Student: The target is a helix-turn-helix domain-containing protein from Alphaproteobacteria, with this sequence: MSRPLPFDCPRGLNRLEAARYIGVSPTTFDQLVTDGRMPRPKEIGARRVYDRAQLDSAFDALGEFDVDLAVANEWDG

The binder is a nanobody, which starts as: DVQLVESGGGLVQAGGSLGLSCAASGTNIILAYMGWYRQAPGKQREMVATSFGFNPANYADSAKGRFTISRDNAKNTVYLQMNSLKPEDTAVYYCNYYGKPKGSPPENYWGQGTQVTVSS

Predicted complex (target, then binder):
């Protein structure tokens, strides 16, 4: 059972907390990390911890940008 | 308007190292494809390294093990650390931005380039 994060949510979040923080299922969160739209965790000892500030920045960018898997690069002057 | 300003180029002896940087303005680079390309005289421009979002970088075979692309999203800047440089690495190095804002066409921008010269 998931719980809402408090207003003063900690800087470091585990995977389940990170998914809840951005409002998606853990499976969806994993997909976003895999395709590069969400950050990978920091390793602090044996713990894998997601940086809330990076989640905020990544989440803001999700609302503003699409992923384009077919990238065409061309030099123009 | 998006602008990319490369710096860090110069003359270095073979076996040496250089760090390039590319400061972006007019956008954020978090979910953009950022890349380093190079062009030697008389040759076509070629990919050296690319990076998207939080994914691991991709490298050309000629760069693997020697070059590292990295980013600092807070500074809106992309870097290319070049080690074990060879005369064959002599080229103008260009920063590239490709982003697709929601509701807009994709945007593709290039920097002015920075010269890297590796002497034997």
């Amino acid at each position: 059972m998931s719980r809402p994060l408090p207003f003063d949510c900690p800087r470091g979040l585990n995977r389940l907390e990170a998914a809840r923080y951005i409002g998606v299922s853990p499976t969806t969160f994993d997909q976003l990390v895999t395709d590069g739209r969400m950050p990978r965790p920091k390793e602090i000892g044996a713990r894998r911890v997601y940086d809330r500030a990076q989640l905020d920045s990544a989440f803001d960018a999700l609302g503003e940008f699409d992923v384009d898997l077919a990238v065409a690069n061309e030099w123009d002057g | 308007d998006v602008q990319l300003v490369e710096s860090g180029g110069g003359l270095v002896q073979a076996g040496g190292s250089l760090g390039l940087s590319c400061a972006a303005s007019g956008t954020n680079i978090i979910l953009a494809y950022m890349g380093w390309y190079r062009q030697a005289p008389g040759k076509q421009r070629e990919m050296v390294a690319t990076s998207f979002g939080f994914n691991p970088a991709n490298y050309a075979d000629s760069a693997k093990g020697r070059f590292t692309i990295s980013r600092d999203n807070a500074k809106n800047t992309v870097y290319l650390q070049m080690n074990s440089l060879k005369p064959e690495d002599t080229a103008v190095y260009y920063c590239n931005y490709y982003g697709k804002p929601k509701g807009s066409p994709p945007e593709n921008y290039w920097g002015q380039g920075t010269q890297v010269t590796v002497s034997s």

Where on the target does it sit?

Tutor: It covers helices and loops around target residues Asp35 to Arg40 and from Ser57 toward the C-terminus. Numbering runs sequentially along each chain, without an antibody scheme. Nothing here is measured: all structures and effects on binding are a model's predictions.

Student: Each mutant is compared with its parent, the best design so far. What happens on changing the binder's proline 56 to leucine?

Tutor: Pro56, in CDR2, rests against target Arg40. The mutant comes out ahead in the prediction and becomes the parent. Leu56 lies against target Asp35, while binder Asn55 trades its hydrogen bond to Asp35's backbone for one to target Val33's and reaches Arg40. Removing the rigid proline may let the loop settle differently.

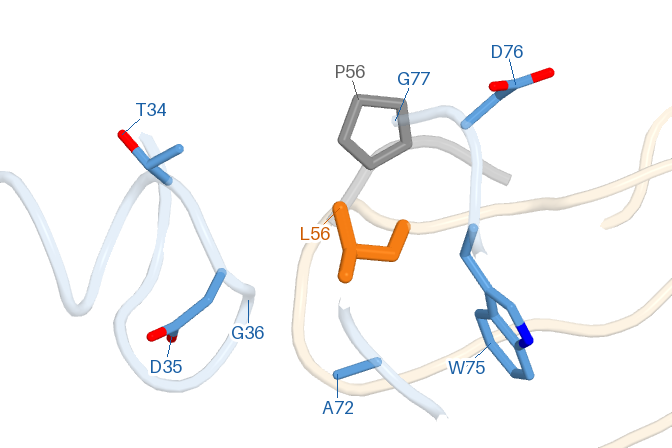
Proline 56 to leucine is shown near target Asp35, Gly36 and Trp75, with the old side chain gray, the new one orange and target residues blue. The close-ups each come from a single predicted structure, whose polar contacts are dashed; the discussion ignores those that don't recur across predictions.

Student: What about asparagine 55 to histidine with alanine 57 to threonine?

Tutor: Asn55 has those Val33 and Arg40 contacts, and Ala57 grazes target Trp75 and Asp76. Predicted affinity rises, and both mutations are kept. His55 retains the old contacts, touches target Gly36 and adds a hydrogen bond to Arg40; Thr57 only brushes Trp75. That suggests histidine contributes more, though neither is tried alone.

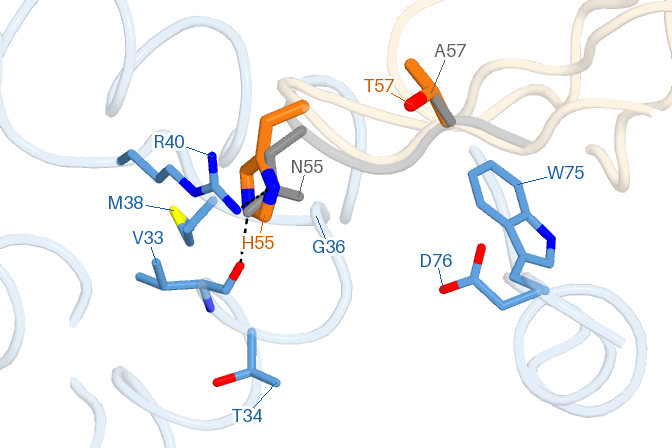
Asparagine 55 to histidine and alanine 57 to threonine appear with target Val33, Arg40 and Trp75.

Student: And phenylalanine 54 to glutamate with asparagine 58 to tyrosine?

Tutor: Phe54, also in CDR2, nestles among target Arg37, Met38, Pro39, Gln54 and Ala58, and its backbone hydrogen-bonds to Gly36's. Binder Asn58 touches target Trp75 and bonds to Asp76's backbone. Predicted affinity falls sharply, and the model cannot place the binder reliably. Burying a charge where the ring sits is a plausible cause.

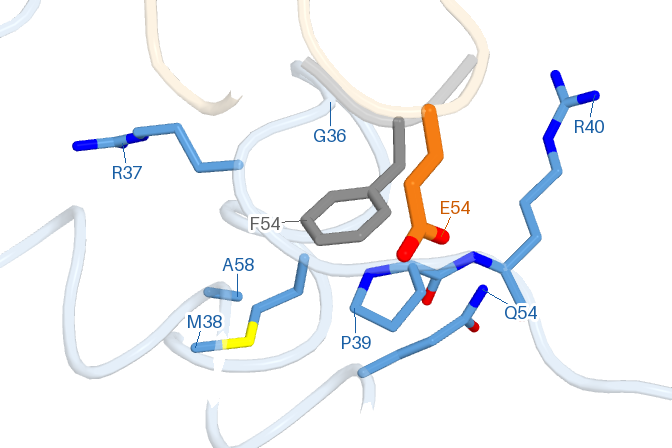
Phenylalanine 54 to glutamate is overlaid on the parent's pose beside target Met38, Pro39 and Ala58.

Student: How does lysine 100 to arginine fare?

Tutor: Lys100, in CDR3, lies against target Asp66, their backbones hydrogen-bonded. The predicted effect is strongly negative, with no dependable complex. Since the charge is preserved, arginine's broader tip may be the difficulty.

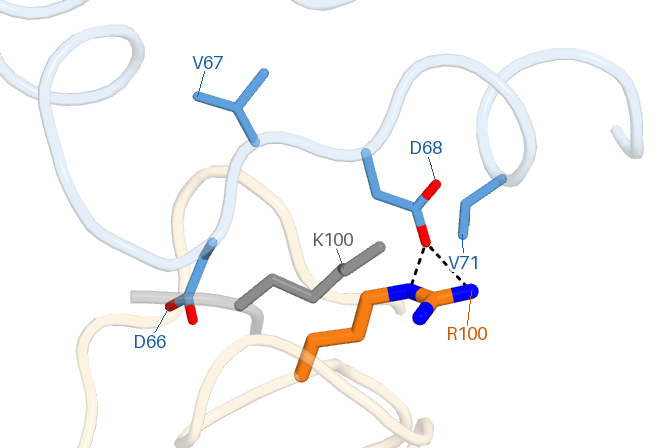
Lysine 100 to arginine is drawn with target Asp66, Val67 and Asp68.

Student: Suppose we change tyrosine 33 to glutamate, glycine 53 to isoleucine and leucine 56 to aspartate?

Tutor: Tyr33, in CDR1, contacts target Val71, Ala72 and Trp75 and hydrogen-bonds to the Asp68 and Ala72 backbones. Gly53 skims target Gly36, and Leu56 meets Asp35, Gly36 and Trp75. This mutant is far less likely to bind, by the model, and its placement is uncertain. Two new carboxylates probably suit this acidic, partly hydrophobic surface poorly, and isoleucine may crowd the loop.

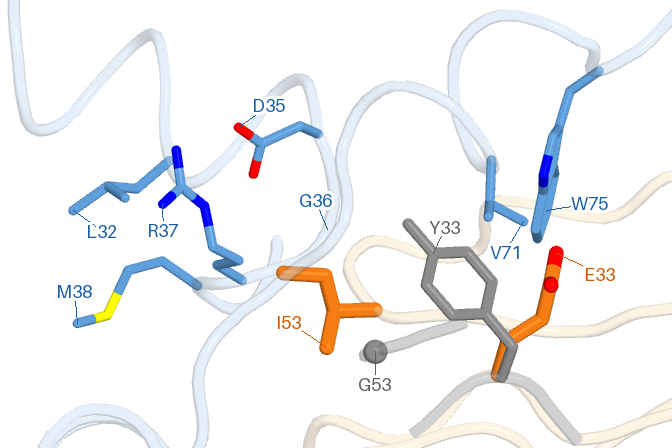
Tyrosine 33 to glutamate and glycine 53 to isoleucine are overlaid on the parent's pose near target Gly36, Val71 and Trp75.

Student: What does serine 51 to phenylalanine do?

Tutor: Ser51, in CDR2, hardly reaches target Trp75. Predicted affinity is lower. The ring finds no steady partner, while binder Asn28 loses target Phe65 and binder Leu31 loses target Val67. The added bulk may be nudging CDR1 aside.

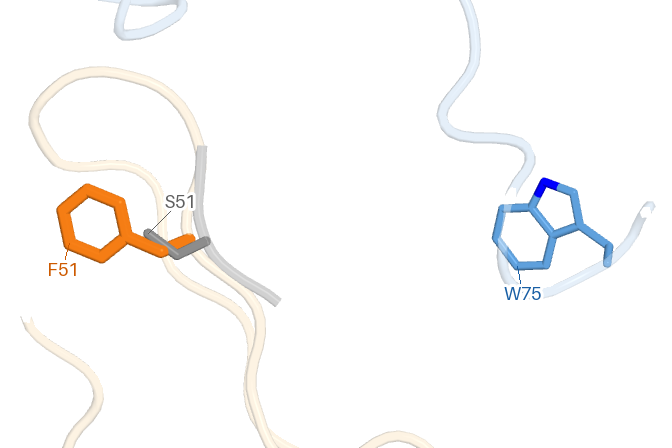
Serine 51 to phenylalanine is shown with target Trp75.

Student: What about isoleucine 30 to leucine, leucine 31 to phenylalanine and tyrosine 33 to phenylalanine, all in CDR1?

Tutor: Ile30 touches target Ser57 and Ala61, and Leu31 sits among target Arg37, Ala61, Leu62, Phe65 and Val67. Tyr33 has its two hydrogen bonds and the Val71, Ala72 and Trp75 patch. The predicted effect is positive, so all three carry forward. Leu30 keeps the same partners, Phe31 adds target Ala58, and Phe33 holds its patch without the hydrogen bonds. Fuller packing by Phe31 could explain the gain, but no mutant isolates it.

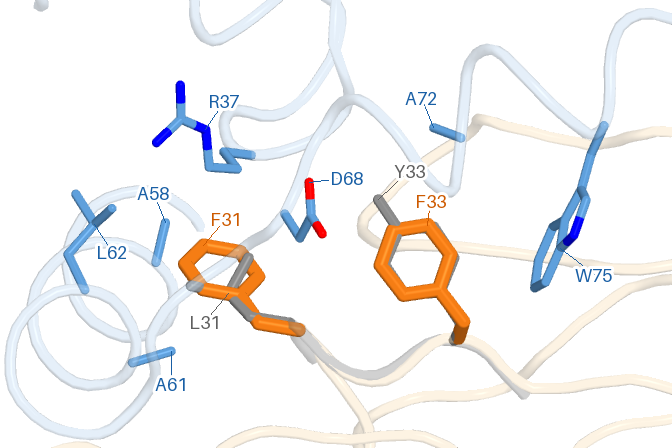
Leucine 31 to phenylalanine and tyrosine 33 to phenylalanine appear with target Ala58, Leu62, Ala72 and Trp75.

Student: And lysine 102 to asparagine?

Tutor: Lys102, in CDR3, runs along target Gly63, Glu64 and Phe65, pairs backbones with Glu64 and forms a salt bridge with Asp66. The mutant comes out far behind in the prediction, without a reliable binding position. Short, neutral asparagine cannot make that salt bridge, which likely matters on such an acidic stretch.

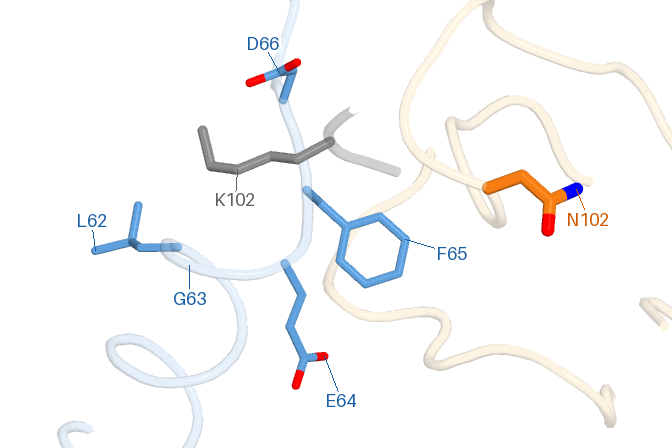
Lysine 102 to asparagine is overlaid on the parent's pose beside target Glu64, Phe65 and Asp66.

Student: What follows from threonine 50 to methionine, phenylalanine 52 to serine and phenylalanine 54 to leucine?

Tutor: In CDR2, Thr50 touches target Trp75, Phe52 lies against target Arg37 and Val67, and Phe54 occupies its niche by Met38 and Pro39. Predicted affinity drops steeply, and no convincing complex emerges. Losing two rings probably strips away much of the packing, though methionine may contribute too.

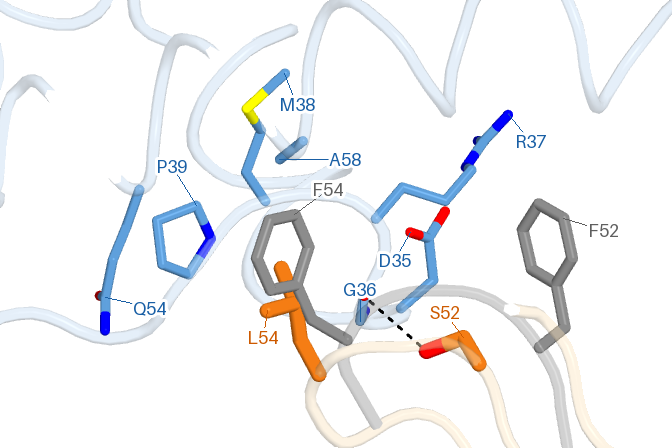
Phenylalanine 54 to leucine and phenylalanine 52 to serine are drawn with target Arg37, Met38 and Pro39.

Student: How about phenylalanine 54 to isoleucine with proline 101 to valine?

Tutor: Phe54 fills that same niche, and Pro101, in CDR3, leans on target Phe65. By the model, binding is much less likely, and the arrangement is unresolved. Branched isoleucine may fit poorly where a flat ring sits, or valine may loosen CDR3.

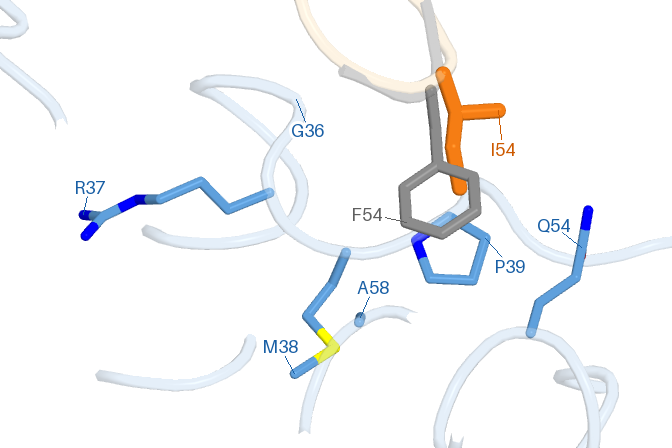
Phenylalanine 54 to isoleucine is overlaid on the parent's pose among target Met38, Pro39 and Gln54.

Student: And phenylalanine 52 to threonine with asparagine 58 to tyrosine?

Tutor: Phe52 spans target Arg37 and Val67, while Asn58 meets target Trp75. Predicted affinity is far lower, with no trustworthy contacts to read. Threonine may be too short to link the two target loops. Tyr58 is also suspect, since both mutants carrying it fare badly.

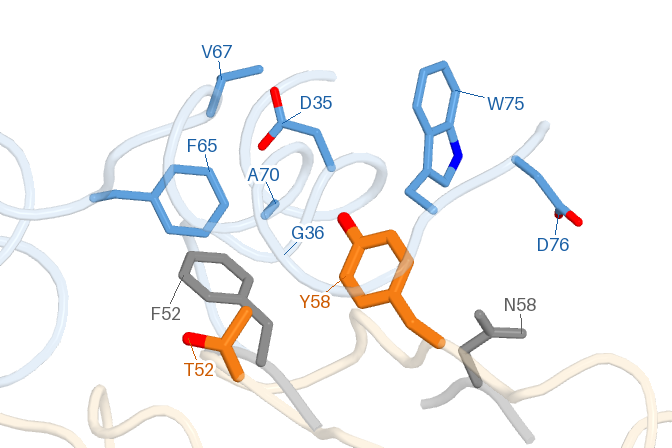
Phenylalanine 52 to threonine and asparagine 58 to tyrosine appear with target Val67, Trp75 and Asp76.

Student: What happens with phenylalanine 54 to leucine and leucine 56 to lysine?

Tutor: Phe54 contacts target Arg37, Met38, Pro39, Gln54 and Ala58, and Leu56 touches target Asp35. The predicted effect is large and negative. Leu54 keeps the Gly36 backbone bond but loses Arg37, Gln54 and Ala58, and binder Leu30 and Phe31 also shed contacts. Lys56 gains a salt bridge to target Asp76, and binder His55 a bond to Met38's backbone, but these apparently cannot offset the lost packing.

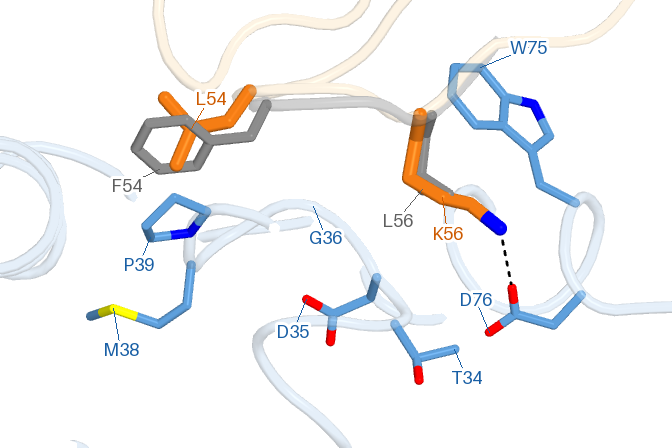
Phenylalanine 54 to leucine and leucine 56 to lysine are shown with target Asp35, Met38, Pro39 and Asp76.

Student: What of phenylalanine 31 to methionine, phenylalanine 52 to tyrosine and phenylalanine 54 to glutamate?

Tutor: All three rings touch target Arg37, and between them they cover Pro39, Ala58, Leu62 and Val67. In the prediction this mutant trails far behind, lacking a clear docking position. Disrupting the aromatic cluster, particularly with a charge, is the likely reason.

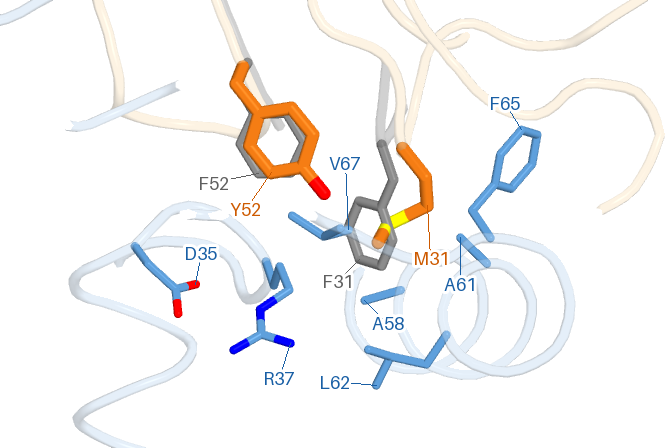
Phenylalanine 31 to methionine and phenylalanine 52 to tyrosine are overlaid on the parent's pose near target Arg37, Leu62 and Val67.

Student: And phenylalanine 33 to serine with asparagine 58 to alanine?

Tutor: Both touch target Trp75, and Phe33 also covers Val71 and Ala72. Predicted affinity falls a long way, and the geometry is uncertain. Two small side chains would probably leave that hydrophobic patch uncovered.

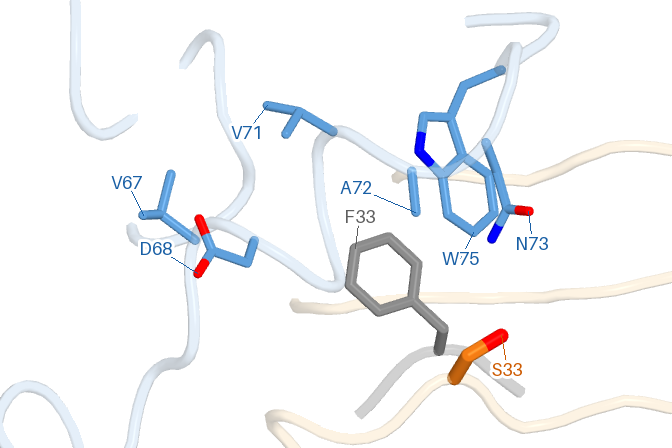
Phenylalanine 33 to serine is drawn with target Val71, Ala72 and Trp75.

Student: How do threonine 50 to tyrosine and histidine 55 to glutamate fare together?

Tutor: Thr50 sits against target Trp75; His55 bonds to target Val33's backbone and touches Gly36 and Arg40. The predicted effect is heavily negative, with no secure placement. Glutamate might seem a partner for Arg40, but it cannot donate a hydrogen bond to a backbone carbonyl. Tyrosine may also be too bulky.

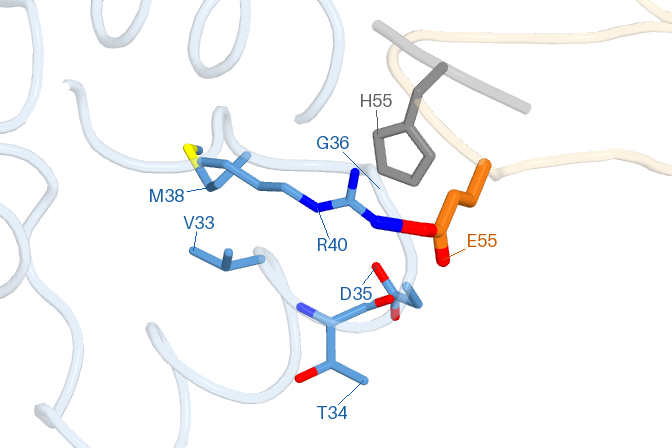
Histidine 55 to glutamate appears with target Val33, Gly36 and Arg40.

Student: What does threonine 27 to isoleucine do?

Tutor: Thr27, in CDR1, makes only glancing contact with target Phe65. The mutant comes out behind in the prediction. Ile27 has no stable target partner, and the contacts do not explain the decline.

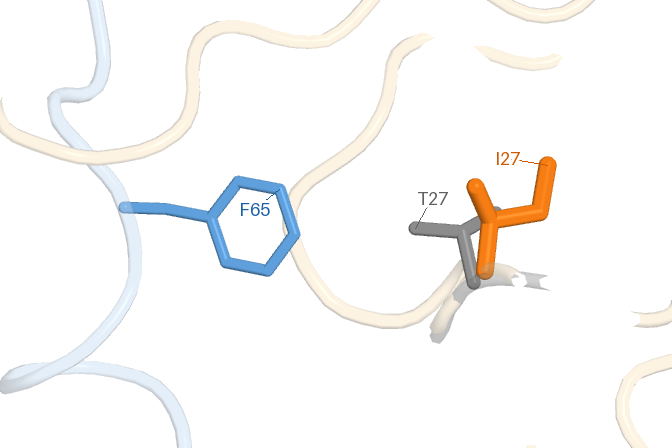
Threonine 27 to isoleucine is shown with target Phe65.

Student: What about leucine 56 to phenylalanine, tyrosine 97 to leucine and tyrosine 98 to arginine?

Tutor: Leu56 touches target Asp35, while Tyr97 and Tyr98, in CDR3, brush target Phe65 and Val71 respectively. The model finds this mutant much less likely to bind and settles on no complex. Such light contacts explain little; perhaps the tyrosines support CDR3's shape.

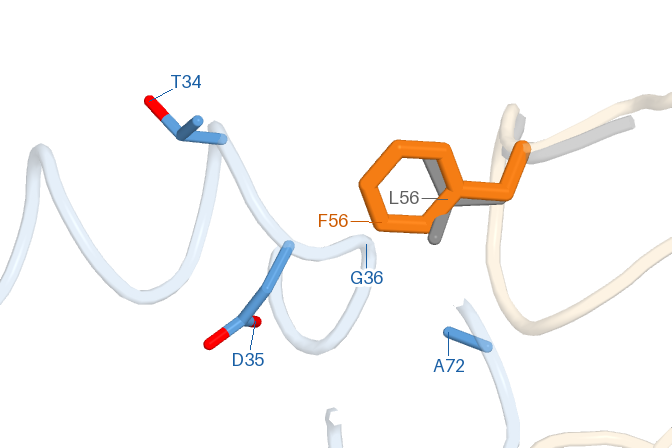
Leucine 56 to phenylalanine is drawn with target Thr34, Asp35 and Gly36.

Student: And lysine 100 to arginine in the current parent?

Tutor: Here Lys100 has a salt bridge to target Asp66 as well as its packing and backbone bond. Predicted affinity is again far lower, with no reliable structure. The same result in two parents suggests that lysine's shape matters beyond its charge.

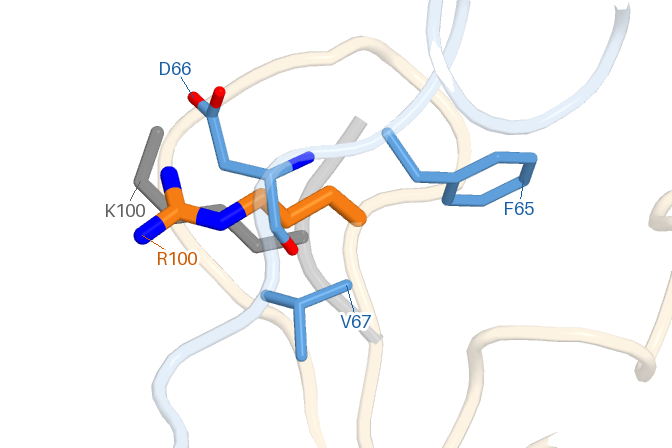
Lysine 100 to arginine is overlaid on the parent's pose beside target Phe65, Asp66 and Val67.

Student: Which design is best overall?

Tutor: The one carrying Leu30, Phe31, Phe33, His55, Leu56 and Thr57. Its predicted affinity is far higher than the starting design's, though confidence in the interface is only moderate. Its sequence is: DVQLVESGGGLVQAGGSLGLSCAASGTNILFAFMGWYRQAPGKQREMVATSFGFHLTNYADSAKGRFTISRDNAKNTVYLQMNSLKPEDTAVYYCNYYGKPKGSPPENYWGQGTQVTVSS

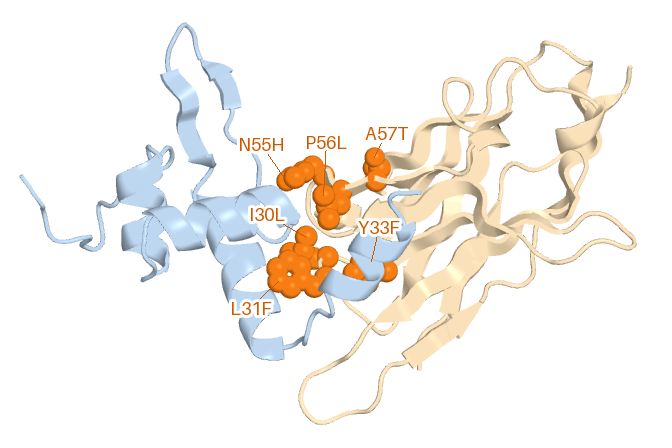
The whole final complex shows the target in pale blue, the binder in pale orange and side chains that differ from the start as orange spheres.

Student: So what does this target want from a binder?

Tutor: The predictions favor an aromatic core: binder Phe31, Phe52 and Phe54 around target Arg37 and the nearby hydrophobic surface, and binder Phe33 over target Val71, Ala72 and Trp75, where a hydroxyl appears dispensable. Around that core, they favor leucine at binder positions 30 and 56 and a hydrogen-bonding histidine at 55. In CDR3, they favor Lys100 and Lys102, which pair with the target's backbone and its Asp66, flanking Pro101 against target Phe65.

They argue against shrinking the core rings, adding acidic residues at the interface, putting phenylalanine at 51 or isoleucine at 27, and replacing either lysine. The case for the lysines and Leu56 rests on single mutations. The rings always change alongside other residues, so their individual importance is less certain.